Biochemist: What is the target?

Structural biologist: A bacterial Cys-tRNA(Pro)/Cys-tRNA(Cys) deacylase, which removes cysteine from transfer RNA. Our 91-residue minibinder sits on a patch of loops bordered by helices and strands. All structures and binding outcomes here are computed, not measured.

Biochemist: The target sequence is: MTSTPGLKFLEKQGVAVTLHPYDYDPSADAVGLQAAEALGTDPALTLKTLMVEVDGKPACVVLPSDRQLSMKKVAAAFGGKSAAMMLPAKAEKLTGYRVGGISPFGQKKPVPTVMEESPLAAPKVWINAGARGLLLGIAPGDALRVLGAKAASVLA

The starting binder is: MKVEELFEELKEVIEEKKDFKSFEERKKEIKEYFYDIDFEDYGASFMKVEDLSEDEFFIRIRAQGDDNDLYDFIFKRKGNKVDVEVKKYEN

Modelled complex:
Amino acid sequence: MTSTPGLKFLEKQGVAVTLHPYDYDPSADAVGLQAAEALGTDPALTLKTLMVEVDGKPACVVLPSDRQLSMKKVAAAFGGKSAAMMLPAKAEKLTGYRVGGISPFGQKKPVPTVMEESPLAAPKVWINAGARGLLLGIAPGDALRVLGAKAASVLA
Amino acid sequence: MKVEELFEELKEVIEEKKDFKSFEERKKEIKEYFYDIDFEDYGASFMKVEDLSEDEFFIRIRAQGDDNDLYDFIFKRKGNKVDVEVKKYEN
């Protein structure tokens, strides 16, 4: 059984989650959509975790895997003026995860987190558990609470 | 962020590792690393991977935008390490 910092974090918080392993194929045409196809989950409810910098400060955004961020909206959601994607090596160093397996949960250096608001009305969302080929299912309200995250509109 | 910033980092990450067991195994690791990056989130597109010889292969990435410039990451075995050259092909 794979144990990740994110799963340990959620266990300590007493949050119920389901585990959803899948066969990770790094050569897939649409790596970001691979999990939803393999698991048969709704792509709009299968979320990805992107690390960004807002006015030079690290931040975390969780959003549907079939969508892209508006950097203008991201900056506004964090009360800043500009935002950009964090470079992969910095994201790995800061979070303690590998790209393709970054979780918002249990990151090595916690940072402010925003969750895109559109999937939050659903009873369940799927988020990377902190390893390639492993998603966890969680109620959005539980995710917001344990991350101390706020909901905002951040999609392009 | 400019795609060249991302590409400089990728080159540095690949060149940092030395003393791999075999070039075949290192090549697989490099390909997986590039596949793990969702280039669409960075304004780029993964185009292809192609072997040139037993000791050399390349990965082609396209920068999204008006020019759609192509960049080749050329990986060459140099003893116990891999040298990376990034070549830009302007439209």

Take binder tyrosine 35 to threonine. Is predicted binding up, down or flat?

Structural biologist: Tyr35, in the second helix, rests against target Pro26 and Ser27. The prediction is flat. Threonine trades that packing for a hydrogen bond to the Pro26 backbone, so the ring seems dispensable.

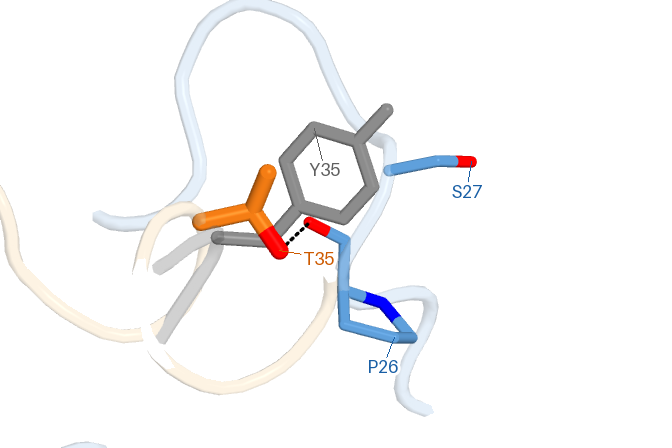
Tyrosine 35 to threonine near Pro26 and Ser27, with the old side chain gray, the new one orange and target residues blue. Only one of the repeated predictions is pictured each time, with dashes for its possible hydrogen bonds; the description keeps to bonds found in a majority of the models.

Biochemist: Does tyrosine 42 to isoleucine reduce affinity?

Structural biologist: This loop tyrosine packs against target Met85 and Pro88 and hydrogen-bonds to the Met86 backbone. Yes, predicted affinity falls sharply, and no reliable pose emerges. Isoleucine probably cannot replace a long, flat ring with a polar tip.

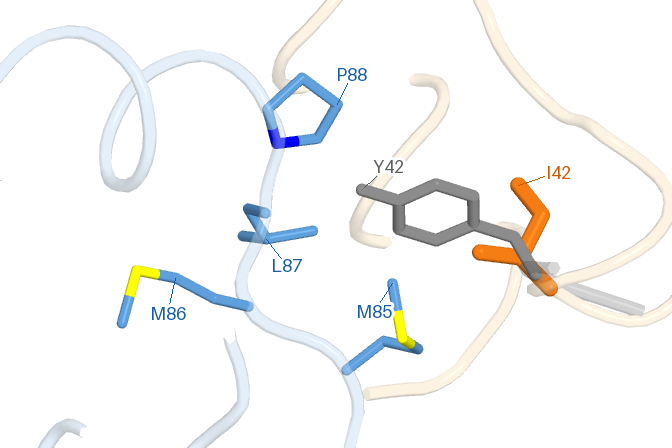
Tyrosine 42 to isoleucine, overlaid on the earlier pose, near target Met85, Met86 and Pro88.

Biochemist: Imagine changing only glutamate 9 to isoleucine. How would affinity compare?

Structural biologist: Glu9, in the first helix, touches target Leu87 and Ala89 and hydrogen-bonds to the Ala89 backbone. Expected affinity is far lower, with no convincing placement. Isoleucine's side chain cannot accept a hydrogen bond, which may be why.

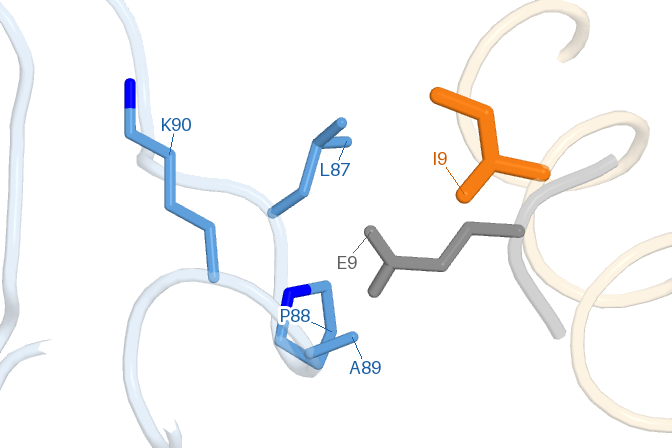
Glutamate 9 to isoleucine near target Leu87 and Ala89.

Biochemist: Now glutamate 32 to leucine, aspartate 36 to phenylalanine and aspartate 41 to leucine. Which way does binding go?

Structural biologist: In the second helix, Glu32 touches target Pro26, while Asp36 hydrogen-bonds to Tyr24 and forms a salt bridge with Arg132. Loop residue Asp41 pairs with target Lys48 and touches Leu50. Predicted binding is far down, and the pose is uncertain. Losing both salt bridges could explain it, but no single mutation can be blamed.

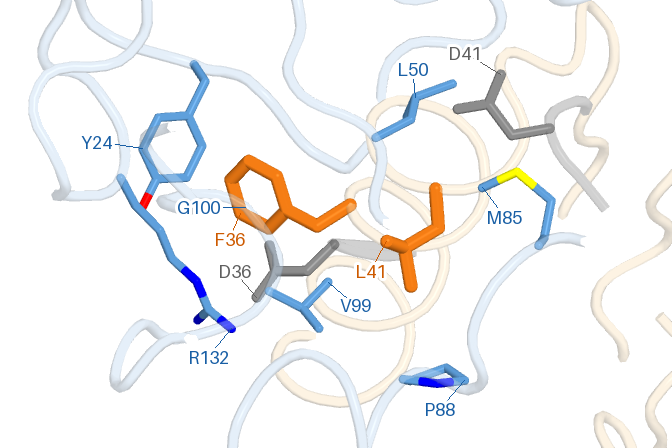
Aspartate 36 to phenylalanine and aspartate 41 to leucine near target Tyr24, Leu50 and Arg132.

Biochemist: Do glutamate 9 to tryptophan, aspartate 38 to serine and tyrosine 42 to leucine together weaken binding?

Structural biologist: Glu9 and Tyr42 hold the target's Met85 to Ala89 stretch, while Asp38, in a loop, only grazes target Gly32. Yes, binding is predicted to be much weaker, without a trustworthy pose. Both hydrogen bonds to that stretch's backbone are plausibly lost, though the effects cannot be separated.

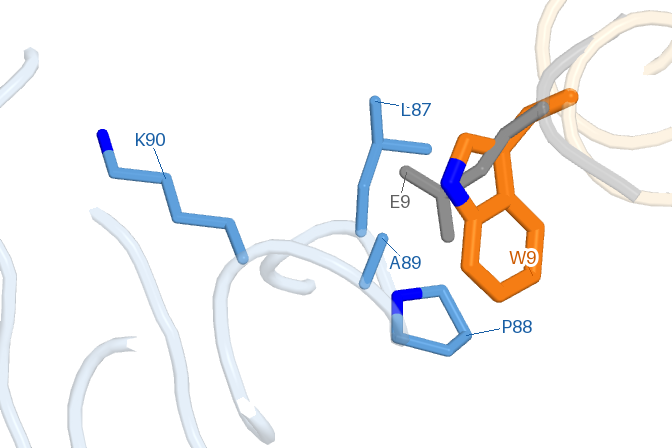
Glutamate 9 to tryptophan near target Leu87, Pro88 and Ala89.

Biochemist: Suppose the only difference from the running best is aspartate 41 to tyrosine.

Structural biologist: That replaces the partner of target Lys48 and Leu50. Modelled affinity is lower. Tyrosine packs against Leu50, Gln68, Met71 and Met85 and hydrogen-bonds to Gln68 and the Leu69 backbone, but the salt bridge goes, and binder Met1 leaves Met85. Despite those added contacts, the ring may be too bulky here.

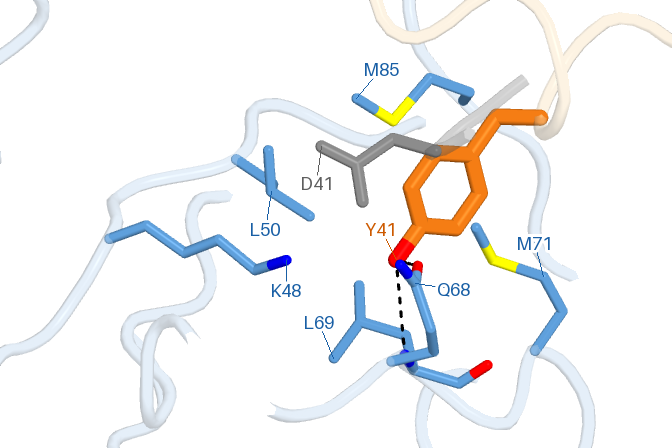
Aspartate 41 to tyrosine among target Lys48, Leu50, Gln68 and Met85.

Biochemist: Up, down or flat after aspartate 36 to glutamate?

Structural biologist: Asp36 engages target Tyr24 and Arg132. Computed binding is flat. Glutamate loses the Tyr24 hydrogen bond but still touches both residues and keeps the salt bridge, suggesting charge matters more than length.

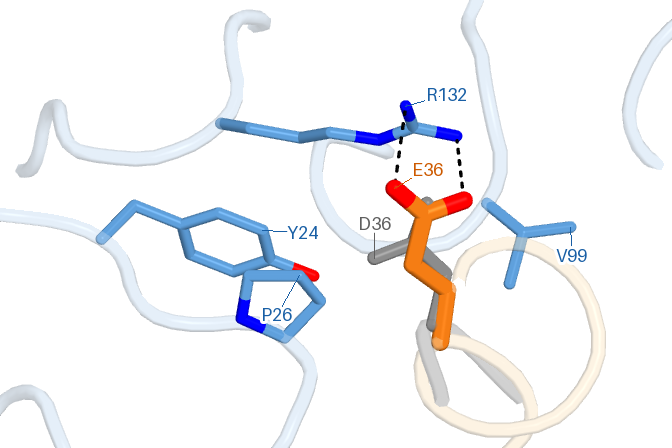
Aspartate 36 to glutamate near target Tyr24 and Arg132.

Biochemist: Does affinity drop with glutamate 9 to aspartate, glutamate 32 to aspartate and isoleucine 37 to proline?

Structural biologist: Glu9 meets target Leu87 and Ala89, Glu32 meets Pro26, and loop residue Ile37 lies against Pro88. Yes, predicted affinity drops steeply, leaving no dependable pose. Proline might distort the loop and both acids lose reach, but the cause is unresolved.

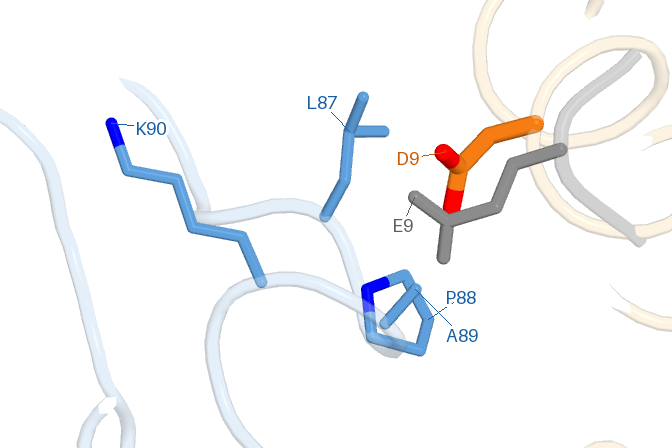
Glutamate 9 to aspartate near target Leu87 and Ala89.

Biochemist: Picture a variant with glutamate 9 to alanine, aspartate 36 to glutamate and tyrosine 42 to glutamine. How does it compare?

Structural biologist: The originals contact target Leu87 and Ala89, Tyr24 and Arg132, and Met85, Met86 and Pro88, respectively. Expected affinity is far lower, and the binder cannot be placed with confidence. Glu36 was tolerated alone, so suspicion falls on positions 9 and 42.

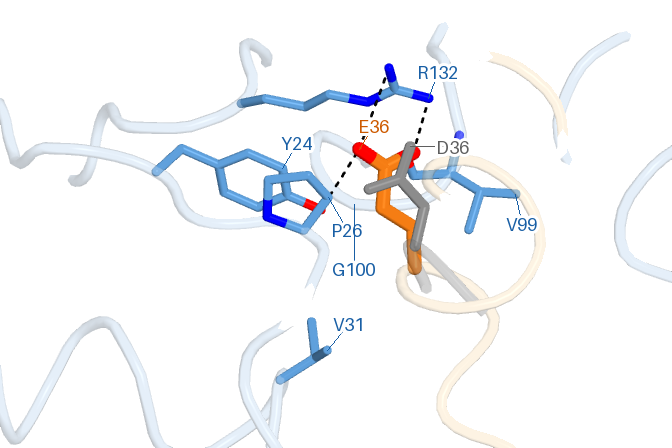
Aspartate 36 to glutamate near target Tyr24, Val99 and Arg132.

Biochemist: Which direction for leucine 6 to phenylalanine?

Structural biologist: Leu6, in the first helix, packs against target Leu87 and Pro88. Down, in the prediction. Phenylalanine touches the same pair, so the contacts don't explain the loss.

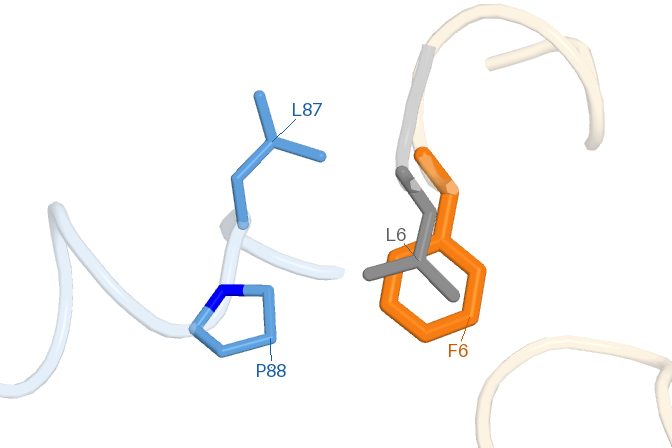
Leucine 6 to phenylalanine beside target Leu87 and Pro88.

Biochemist: Does aspartate 41 to serine cost affinity?

Structural biologist: Again we replace the acid facing target Lys48 and Leu50. No, predicted affinity rises greatly, making this the running best. Serine hydrogen-bonds to Gln68 through side chain and backbone, and touches Met85. Binder Asp38 takes over the Lys48 salt bridge, while Tyr33 reaches target Val99 and Asp36 reaches Gly100. A small residue probably lets the loop settle more favorably.

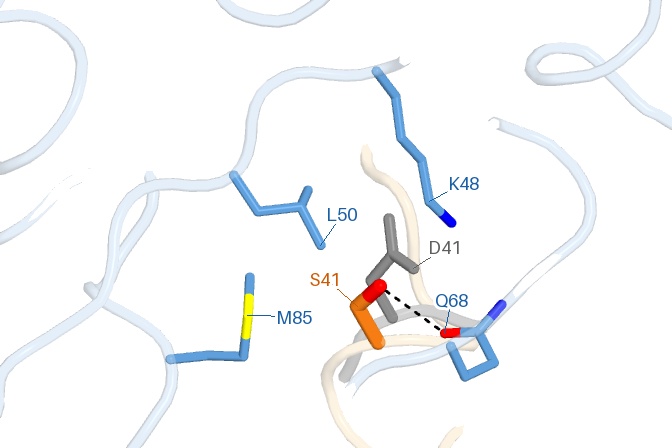
Aspartate 41 to serine among target Lys48, Leu50, Gln68 and Met85.

Biochemist: Keeping Ser41, imagine adding glutamate 9 to aspartate, lysine 17 to arginine and glutamate 40 to proline.

Structural biologist: Glu9 contacts target Leu87 and Ala89. In the binder's loops, Lys17 has no stable partner and Glu40 just brushes target Gln68. Modelled affinity is higher, and all three carry forward. Asp9 retains only Leu87, while Arg17 and Pro40 add no contacts. Elsewhere, binder Glu32 gains a salt bridge to Arg132 and, like Tyr35, reaches Tyr24. Proline may stiffen the loop, but no mutation can be credited alone. Evidently Asp9 can be tolerated, despite the earlier combination.

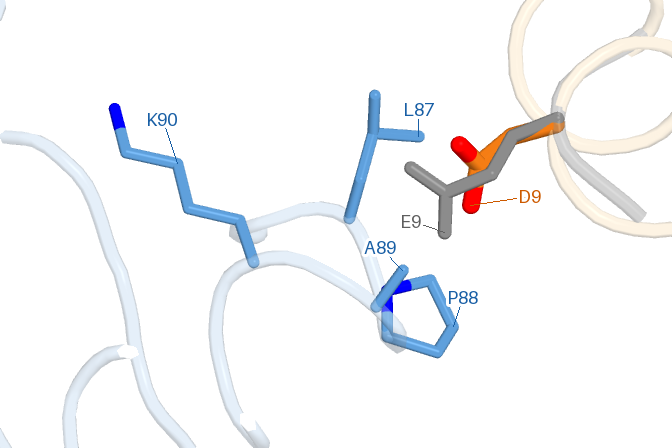
Glutamate 9 to aspartate near target Leu87, Pro88 and Ala89.

Biochemist: And tyrosine 35 to arginine: up, down or flat?

Structural biologist: Tyr35 now packs against target Tyr24, Pro26 and Ala28, hydrogen-bonding to Gln34 and the Ala30 backbone. The prediction is flat, so tyrosine stays. Arginine touches Pro26 and Ser27 and bonds to the Pro26 backbone, as threonine did. This position appears permissive.

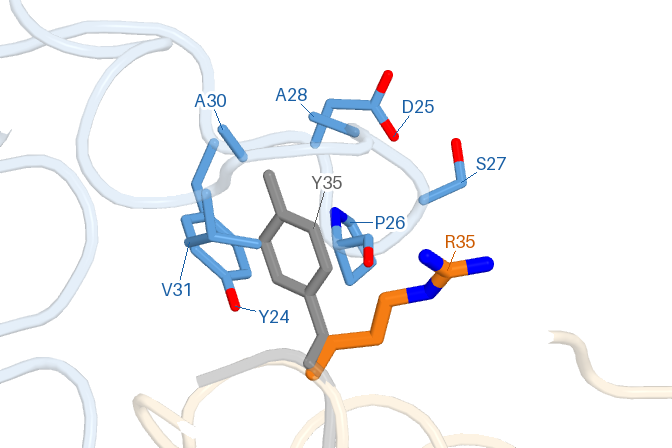
Tyrosine 35 to arginine near target Tyr24, Pro26 and Ser27.

Biochemist: Does serine 41 to tryptophan reduce affinity?

Structural biologist: In the running best, Ser41 rests against target Met85. Yes, predicted affinity plunges, and no credible pose remains. Together with the tyrosine variant, this suggests limited room for large rings.

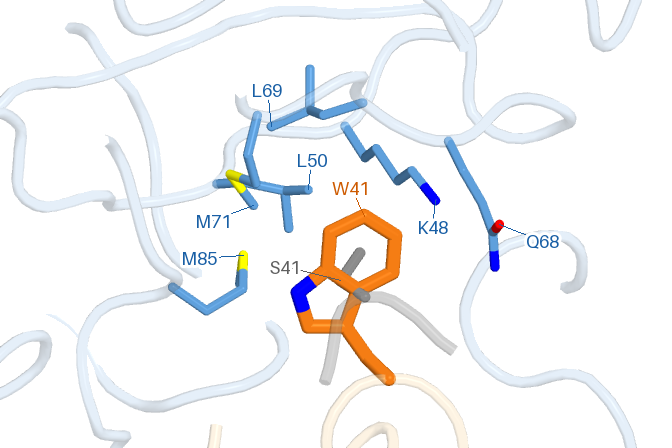
Serine 41 to tryptophan near target Leu50, Gln68 and Met85.

Biochemist: Consider the running best with just valine 13 to isoleucine. How does it compare?

Structural biologist: Val13, in the first helix, scarcely reaches target Ala89. Expected affinity is higher, so this mutation is kept. Isoleucine packs against Pro88 and Ala89, while binder Leu10 gains Pro88 and Asp9 regains Ala89. The extra carbon probably fills a small gap.

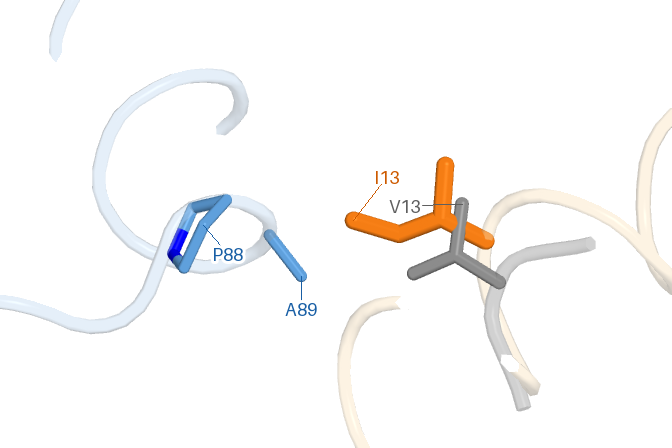
Valine 13 to isoleucine beside target Pro88 and Ala89.

Biochemist: Which design is best overall?

Structural biologist: That one, carrying Asp9, Ile13, Arg17, Pro40 and Ser41. It is predicted to bind far better than the start, with a confidently modelled interface.

Its sequence is: MKVEELFEDLKEIIEERKDFKSFEERKKEIKEYFYDIDFPSYGASFMKVEDLSEDEFFIRIRAQGDDNDLYDFIFKRKGNKVDVEVKKYEN

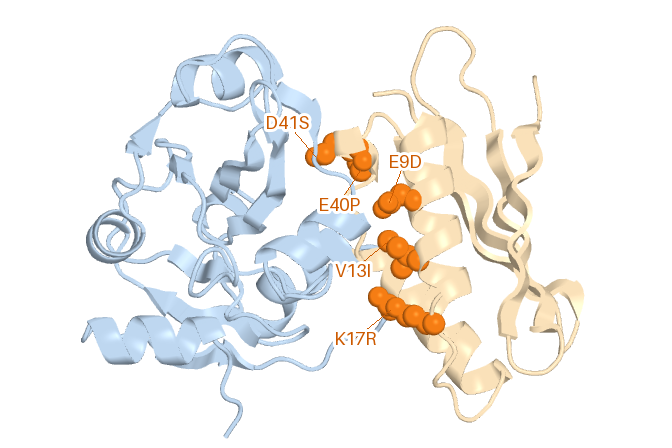
The final complex, with the target pale blue, the binder pale orange and side chains changed from the start as orange spheres.

Biochemist: So what does this target want?

Structural biologist: The predictions favor close packing along target Met85 to Ala89. Binder Leu6, Leu10, Ile13 and Ile37 supply aliphatic side chains around Pro88, while Tyr42 and an acid at 9 also hydrogen-bond to the target backbone. Binder acids at 32 and 36 pair with Arg132, Asp38 pairs with Lys48, and Tyr33 meets Glu92 and Val99. Position 41 does best with small, polar serine, whereas 35 is flexible. Arg17 lies near the like-charged target Arg98, so its value is doubtful. The predictions argue against large rings at 6 or 41, hydrophobic replacements at 9, stripping several interface acids at once, and giving up Tyr42.